Q: The target is a bacterial GFA family protein: MSAERVYRGGCHCGRIVFEAQGVLDRVYVCNCSICSKKGYVHWLVPAHAFRLLTPIADVATYCFNTGEAKHHFCRVCGTAPFHMPRGWPGYVDVNVRCLEGVDRGQFTVEYFDGRHWEASIESFAARRREAAN

The starting binder is a nanobody, numbered sequentially along its chain: QVQLQESGGGLVQPGGSLRLSCAASGFIDDIYKMSWVRQAPGEGREWVSSIYIALQTTYYADSVKGRFTIARDNVKNTLYLLMDSLKSDDTAVYYCARQKLRNNYDSWGQGTQVTVSS

Co-folded model of the target and the binder:
């Protein structure tokens, strides 16, 4: 069982460094167009448990459609260490692939059908609430 | 280091509104989160809302979402909490704070009392 920790992560070139606090045991992958291309492994962290340690000037942002999601990446090396997700206001979506010292065999990985977001989000949110209990 | 001073608290009836202000001395780098935290008698501190200017996002506790609005005036270096539809459960001392992580704050104001009673 994973304990609560403060994890450090960042981009490849080191210009972006952050801390994220929580229990890292439940992650998800998403099949929507941008998630598929970025290769995210998602860990939802409340914003009050997330802290950027490096200047915001090194972070670029991509928005599309309604602009509800803010896709952050390093403006130099292109790595996407975190973003602001559409369906979870008040959360930062941490890319687990960008965390230091994390063995990917440790996680329960859930699948989210983001291509059918409106049909999928209610069931997914319900499953996450039930699992937290 | 930053010094923080809250104002705008007071007595208000249920359903009423208040605007809290937090004046900051010194420069606040946009990479910091600025937060409102409240404490009712006999309870622990409860995070209320944060603004993270660097990421252009605002965050709210479920208990206040849709009723409270956090805002910042960069020219005046002042943080605000606009509180609407106040309930008796909102009675507390409200603190302005600079936040690092969950329950981890490195600067606090002295607090301002908000009392919601009929």
């Amino acid at each position: 069982m994973s304990a609560e920790r403060v994890y450090r992560g960042g981009c490849h070139c080191g210009r972006i460094v952050f801390e994220a606090q929580g229990v890292l045991d439940r992650v998800y992958v998403c099949n929507c167009s941008i998630c598929s291309k970025k290769g995210y492994v998602h860990w939802l962290v409340p914003a009050h448990a997330f802290r950027l340690l490096t200047p915001i000037a090194d972070v670029a942002t991509y928005c599309f459609n309604t602009g509800e999601a803010k896709h952050h990446f390093c403006r130099v090396c292109g790595t996407a260490p975190f973003h602001m997700p559409r369906g979870w206001p008040g959360y930062v979506d941490v890319n687990v692939r960008c965390l230091e010292g994390v063995d990917r065999g440790q996680f329960t990985v859930e699948y989210f059908d983001g291509r059918h977001w409106e049909a999928s989000i209610e069931s997914f949110a319900a499953r996450r609430r039930e699992a937290a209990n | 280091q930053v010094q923080l001073q809250e104002s705008g608290g007071g007595l208000v009836q249920p359903g009423g509104s208040l605007r809290l202000s937090c004046a900051a001395s010194g420069f606040i780098d946009d990479i910091y989160k600025m937060s409102w935290v409240r404490q009712a008698p006999g309870e622990g501190r409860e995070w209320v809302s944060s603004i993270y200017i660097a990421l252009q996002t605002t965050y709210y506790a479920d208990s206040v979402k849709g009723r409270f609005t956090i805002a910042r005036d960069n020219v005046k270096n002042t943080l605000y909490l606009l509180m609407d539809s106040l309930k008796s459960d909102d009675t507390a001392v409200y603190y302005c704070a600079r936040q690092k992580l969950r329950n981890n704050y490195d600067s606090w104001g002295q607090g301002t009392q908000v009392t919601v009673s009929s």

A: All structures and binding changes here are computed predictions, unconfirmed by measurement.

Q: Does the first candidate, with binder mutations p.Tyr52Ala/p.Tyr59Phe, lose or gain affinity relative to the start?

A: It loses a great deal of predicted affinity. In the starting CDR2, Tyr52 rests against target Phe50 and hydrogen-bonds to the backbone of target Leu52, while Tyr59 touches target Ala47 and Gly90. Without one ring and both hydroxyls, the binder cannot be placed reliably. Either mutation could be responsible, and neither is kept.

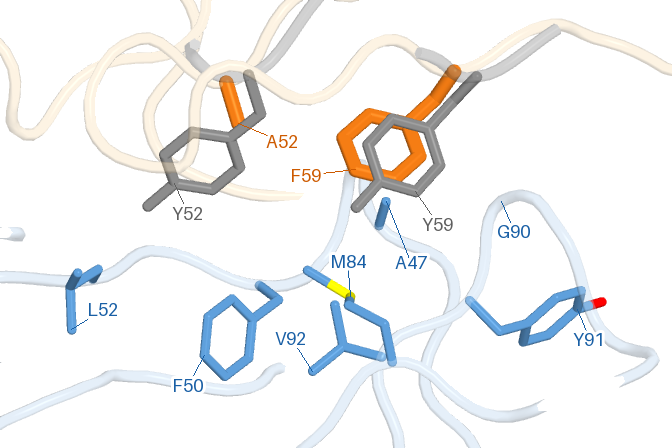
Binder p.Tyr52Ala/p.Tyr59Phe, with old side chains gray, new ones orange, and target residues including Ala47, Phe50, Leu52 and Gly90 blue. The close-ups each come from a single predicted structure, whose polar contacts are dashed; the text goes by what most predictions agree on, which may be fewer bonds.

Q: Does p.Thr57Leu, in CDR2, bind more poorly than the start, as my colleague thinks?

A: No, it is predicted to bind more strongly and becomes the best design so far. Both side chains lie against target Met84, whose nonpolar surface plausibly suits leucine better. Binder Gln56 also gains a hydrogen bond to target Lys70, while binder Leu55 leaves target Phe82.

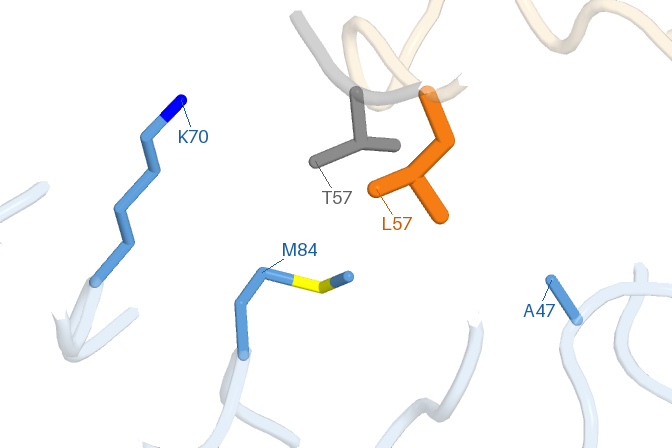
Binder p.Thr57Leu with target Ala47, Lys70 and Met84.

Q: Would adding p.Leu101His, in CDR3, leave binding unaffected?

A: No, predicted binding drops sharply. The leucine nestles among target Val6, Gln21, Ala49, Phe50 and Arg51, mostly strand residues. Histidine yields no dependable complex, suggesting that a polar ring fits this patch poorly.

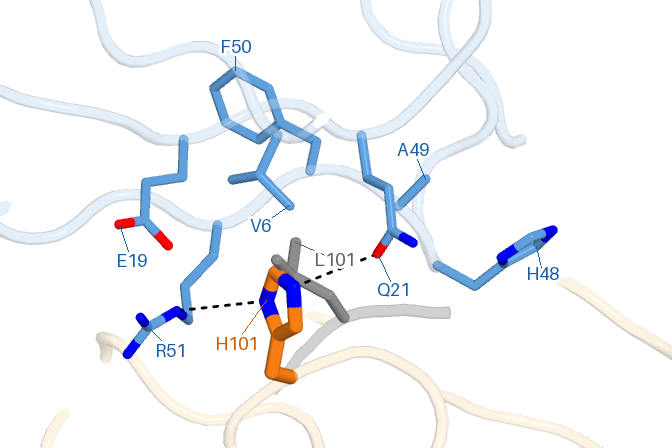
Binder p.Leu101His with target Val6, Gln21, Ala49, Phe50 and Arg51.

Q: True or false: p.Lys100Glu, in CDR3, costs some binding.

A: True, the predicted loss is large. The lysine lies against target Arg51 despite their shared positive charge. Glutamate might seem a natural partner for arginine, yet no convincing bound arrangement emerges, and the contacts do not explain why.

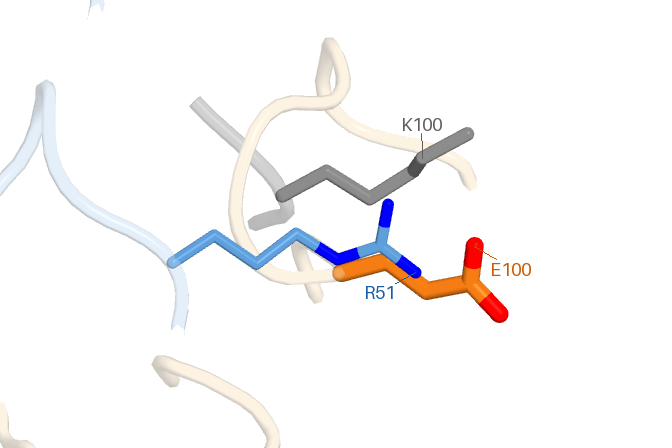
Binder p.Lys100Glu, overlaid on the earlier design's pose, with target Arg51.

Q: Does p.Leu55Phe/p.Lys100Leu lose or gain affinity?

A: It gains predicted affinity, and both mutations join the best design so far. In CDR2, Leu55 touches only target Phe50 and Met84; phenylalanine also reaches target Leu52, Ile56, His72 and Phe82, a largely hydrophobic cluster. Binder Leu100 stays against target Arg51 without lysine's repelling charge. Either change could help, although binder Gln56 loses its bond to target Lys70.

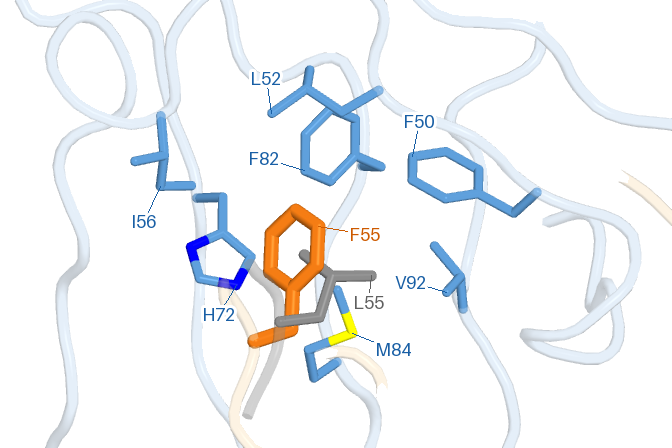
Binder p.Leu55Phe with target Phe50, Leu52, Ile56, His72, Phe82 and Met84.

Q: My colleague expects p.Ile53Ala, in CDR2, to weaken binding. Does it?

A: No, modelled binding strengthens, so this mutation is carried forward too. Neither side chain touches the target consistently, but target His48 gains a contact with binder framework residue Trp47 and a hydrogen bond from binder Gln99. The smaller residue may help indirectly, by letting the binder settle differently.

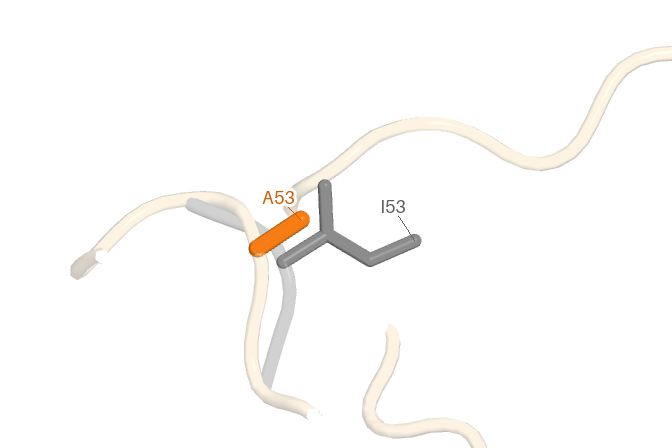
Binder p.Ile53Ala, with no target residue near enough to draw.

Q: Is binding indifferent to p.Gln99Gly, in CDR3?

A: No, it is expected to fall steeply, and the binder's placement becomes uncertain. Glycine removes the side chain that hydrogen-bonds to target His48 and may also loosen the binder's loop.

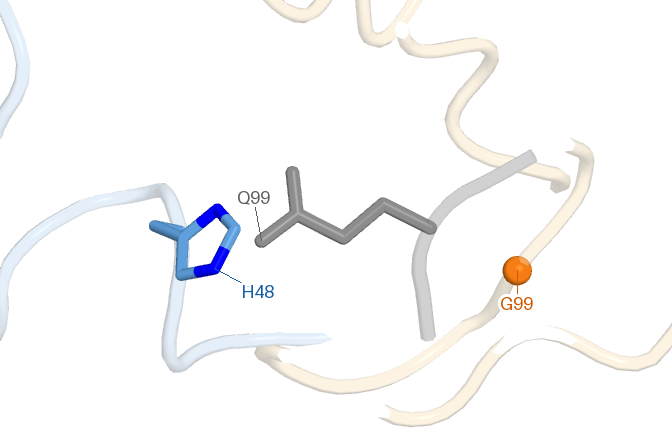
Binder p.Gln99Gly with target His48.

Q: True or false: p.Tyr52Trp/p.Leu101Ser sacrifices binding.

A: True, much of the predicted binding goes, with no reliable complex. Tryptophan alters the ring that meets target Phe50 and Leu52, while serine offers little of leucine's nonpolar bulk beside target Val6 and Ala49. Their effects cannot be separated.

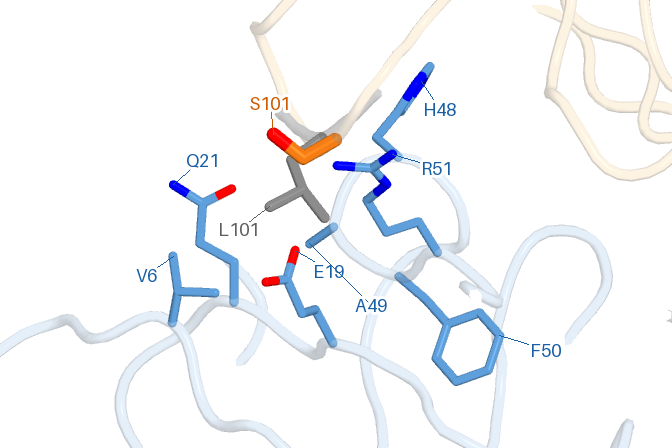
Binder p.Leu101Ser, overlaid on the earlier design's pose, with target Val6, Ala49, Phe50 and Arg51.

Q: Does p.Phe55Ile lower or raise affinity relative to the best design so far?

A: It lowers predicted affinity. Of the cluster surrounding the phenylalanine, isoleucine reaches only target Met84, so hydrophobicity without the ring's reach seems insufficient. Target Gly90 also trades its contact with binder Tyr59 for one with binder Leu57.

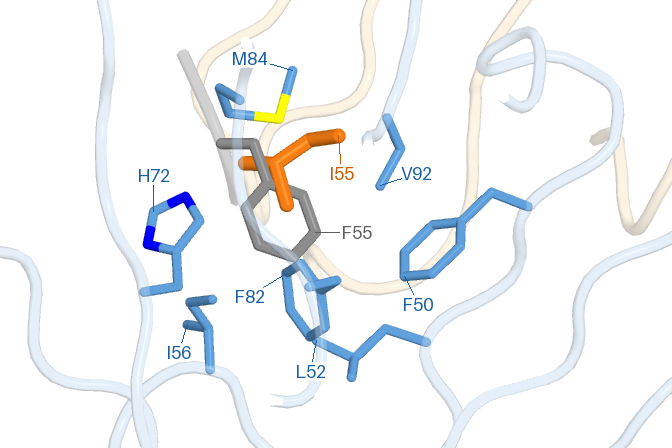
Binder p.Phe55Ile with target Phe50, His72, Phe82 and Met84.

Q: Is p.Tyr52Trp/p.Arg102Leu a poorer binder, as my colleague suspects?

A: Yes, far poorer in the prediction. Tryptophan keeps target Phe50 and adds target Met84 and Val92, but loses the hydrogen bond to target Leu52. In CDR3, Leu102 retains arginine's backbone bond to target His48 but not the one to target Gln21. Binder Phe55 also leaves target Phe50, and binder Trp47 and Tyr59 leave target His48. Neither mutation can be blamed alone.

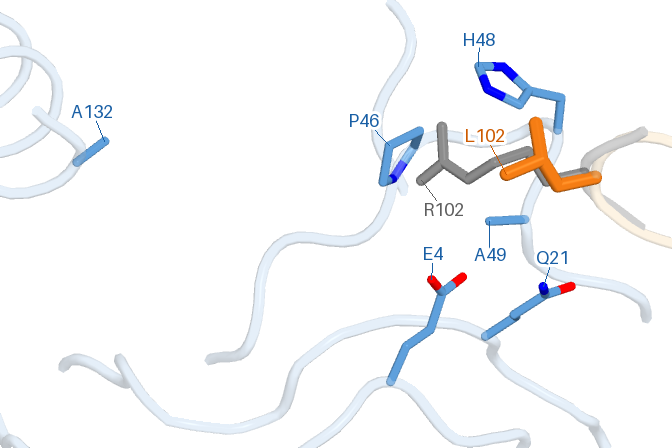
Binder p.Arg102Leu with target Glu4, Gln21, His48 and Ala49.

Q: Would p.Ile31Val/p.Leu101Phe leave binding unchanged?

A: No, computed binding drops greatly. In CDR1, Ile31 rests on target Leu52, which valine merely grazes. Binder Phe101 keeps leucine's partners and adds target Gln21, but binder Trp47, Tyr59 and Gln99 lose their interactions with target His48. Either mutation might be shifting the binder.

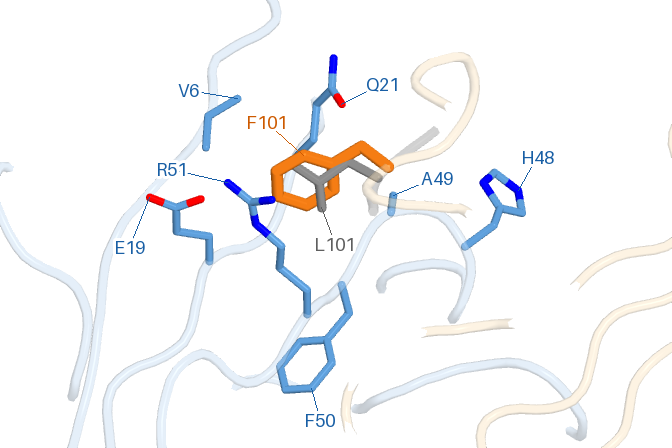
Binder p.Leu101Phe with target Val6, Gln21, Ala49, Phe50 and Arg51.

Q: True or false: p.Leu101Trp alone costs binding.

A: True, the modelled cost is heavy. Tryptophan adds target Glu19 and Gln21 to leucine's partners, yet in CDR1, Ile31 leaves target Leu52 and Lys33 stops packing against target Ala47 and His48. The bulky ring may gain local contact at the expense of the wider fit.

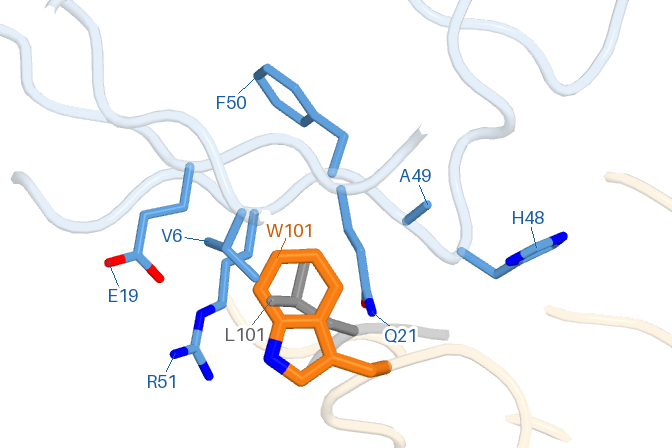
Binder p.Leu101Trp with target Val6, Glu19, Gln21 and Arg51.

Q: Does affinity fall or rise with p.Tyr59His?

A: It is predicted to fall. The tyrosine spans target loop residues Ala47, His48 and Gly90, whereas the smaller histidine misses Ala47. Binder Tyr52 and Leu57 pick up target Arg51 and Ala47 respectively, but binder Ile31 leaves target Leu52 and binder Gln99 loses its bond to target His48. The longer side chain may seat the binder better.

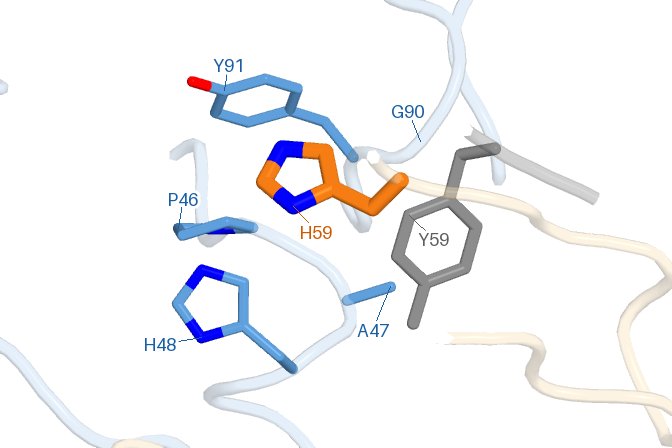
Binder p.Tyr59His with target Ala47, His48 and Gly90.

Q: My colleague thinks p.Tyr52Arg/p.Leu101Ile binds less well. Is that so?

A: Yes, this candidate is predicted to be much weaker and has no trustworthy placement. Arginine puts a flexible, charged chain where a ring meets target Phe50, and isoleucine changes the branching beside target Val6 and Ala49. Either could spoil the fit.

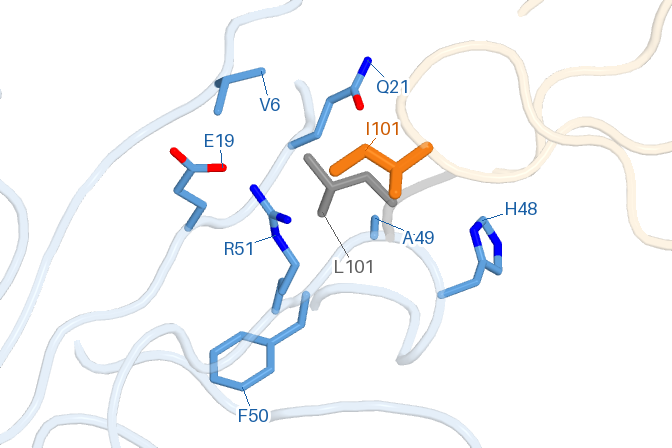
Binder p.Leu101Ile with target Val6, Ala49, Phe50 and Arg51.

Q: Does binding stay the same with p.Lys33Val/p.Phe55Ile?

A: No, predicted binding plunges, leaving the bound arrangement unclear. Valine cannot supply lysine's hydrogen bonds to the target backbone at Ala47 and Phe50. Losing the binder's Phe55 ring is already unfavorable alone, and the larger drop here suggests that Lys33 matters too.

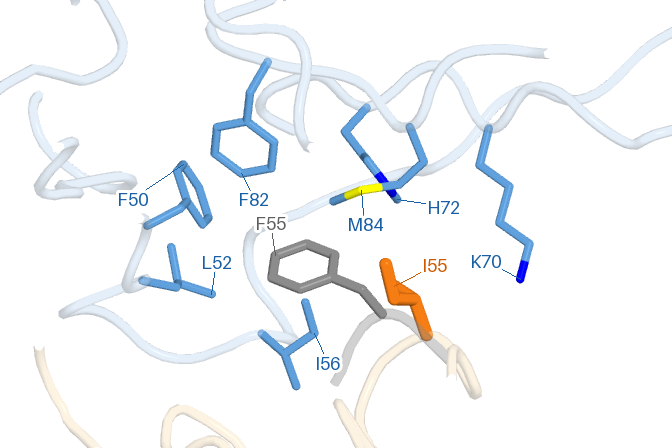
Binder p.Phe55Ile, overlaid on the earlier design's pose, with target Phe50, Phe82 and Met84.

Q: True or false: p.Leu100Asp gives up some binding.

A: True, a great deal by prediction. Leucine lies against target Arg51, while aspartate gives no dependable complex. Together with the glutamate result, this suggests that nonpolar contact serves better here than an opposite charge.

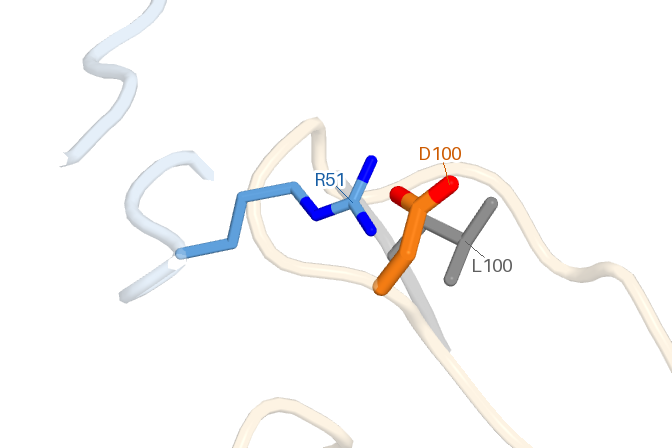
Binder p.Leu100Asp, overlaid on the earlier design's pose, with target Arg51.

Q: Does p.Ile31Tyr lose or gain affinity?

A: It loses predicted affinity. Isoleucine sits against target Leu52, whereas tyrosine only brushes target Thr54 and Pro55, perhaps because its ring cannot occupy the same spot. Binder Trp47 and Gln99 also lose their interactions with target His48.

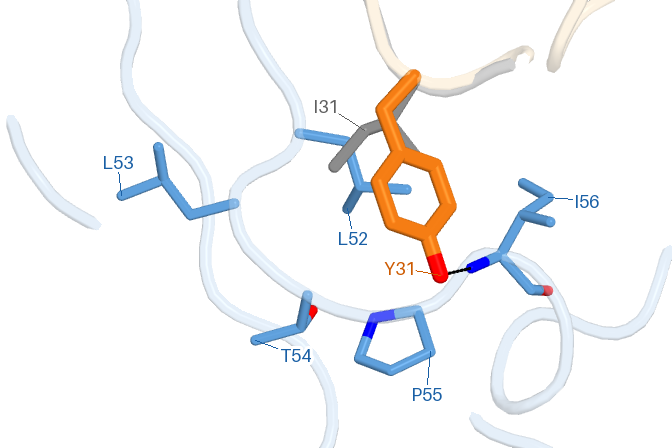
Binder p.Ile31Tyr with target Leu52, Thr54 and Pro55.

Q: Which candidate ranks best overall?

A: The one carrying p.Ile53Ala/p.Leu55Phe/p.Thr57Leu/p.Lys100Leu. It is predicted to bind far better than the start, with moderate confidence in its interface. Its sequence is: QVQLQESGGGLVQPGGSLRLSCAASGFIDDIYKMSWVRQAPGEGREWVSSIYAAFQLTYYADSVKGRFTIARDNVKNTLYLLMDSLKSDDTAVYYCARQLLRNNYDSWGQGTQVTVSS

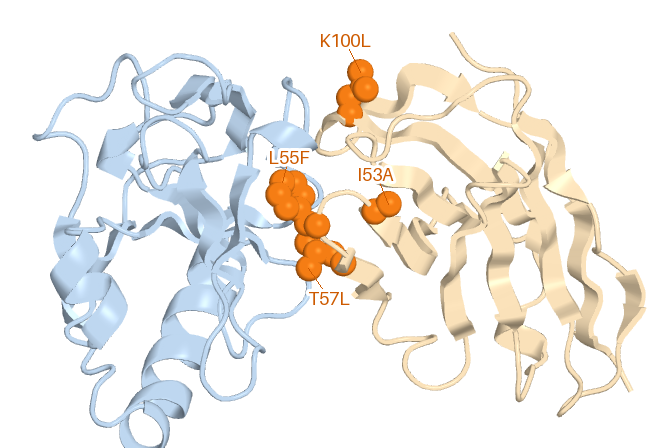
The final complex, with the target pale blue, the binder pale orange, and side chains that differ from the start as orange spheres.

Q: What does this target want from a binder?

A: The predictions favor close nonpolar packing and hydrogen bonds along the target's stretch from Ala47 to Leu52. In CDR2, that means aromatic Phe55 in the cluster around target Phe50 and Phe82, hydrophobic Leu57 against target Met84, Tyr59 across the target's loops, and a small Ala53. In CDR3, they favor Gln99 bonding to target His48, nonpolar Leu100 beside target Arg51, and medium-sized, aliphatic Leu101 near target Val6. In CDR1, Ile31 suits target Leu52. Binder Lys33 and Tyr52 appear worth keeping for their bonds to the target backbone, though neither is varied alone.

On the binder, they disfavor acids at position 100, rings at 101, glycine at 99, isoleucine at 55, histidine at 59 and tyrosine at 31. Extra local contacts appear to be a poor trade when they come at the cost of others around target His48 and Leu52.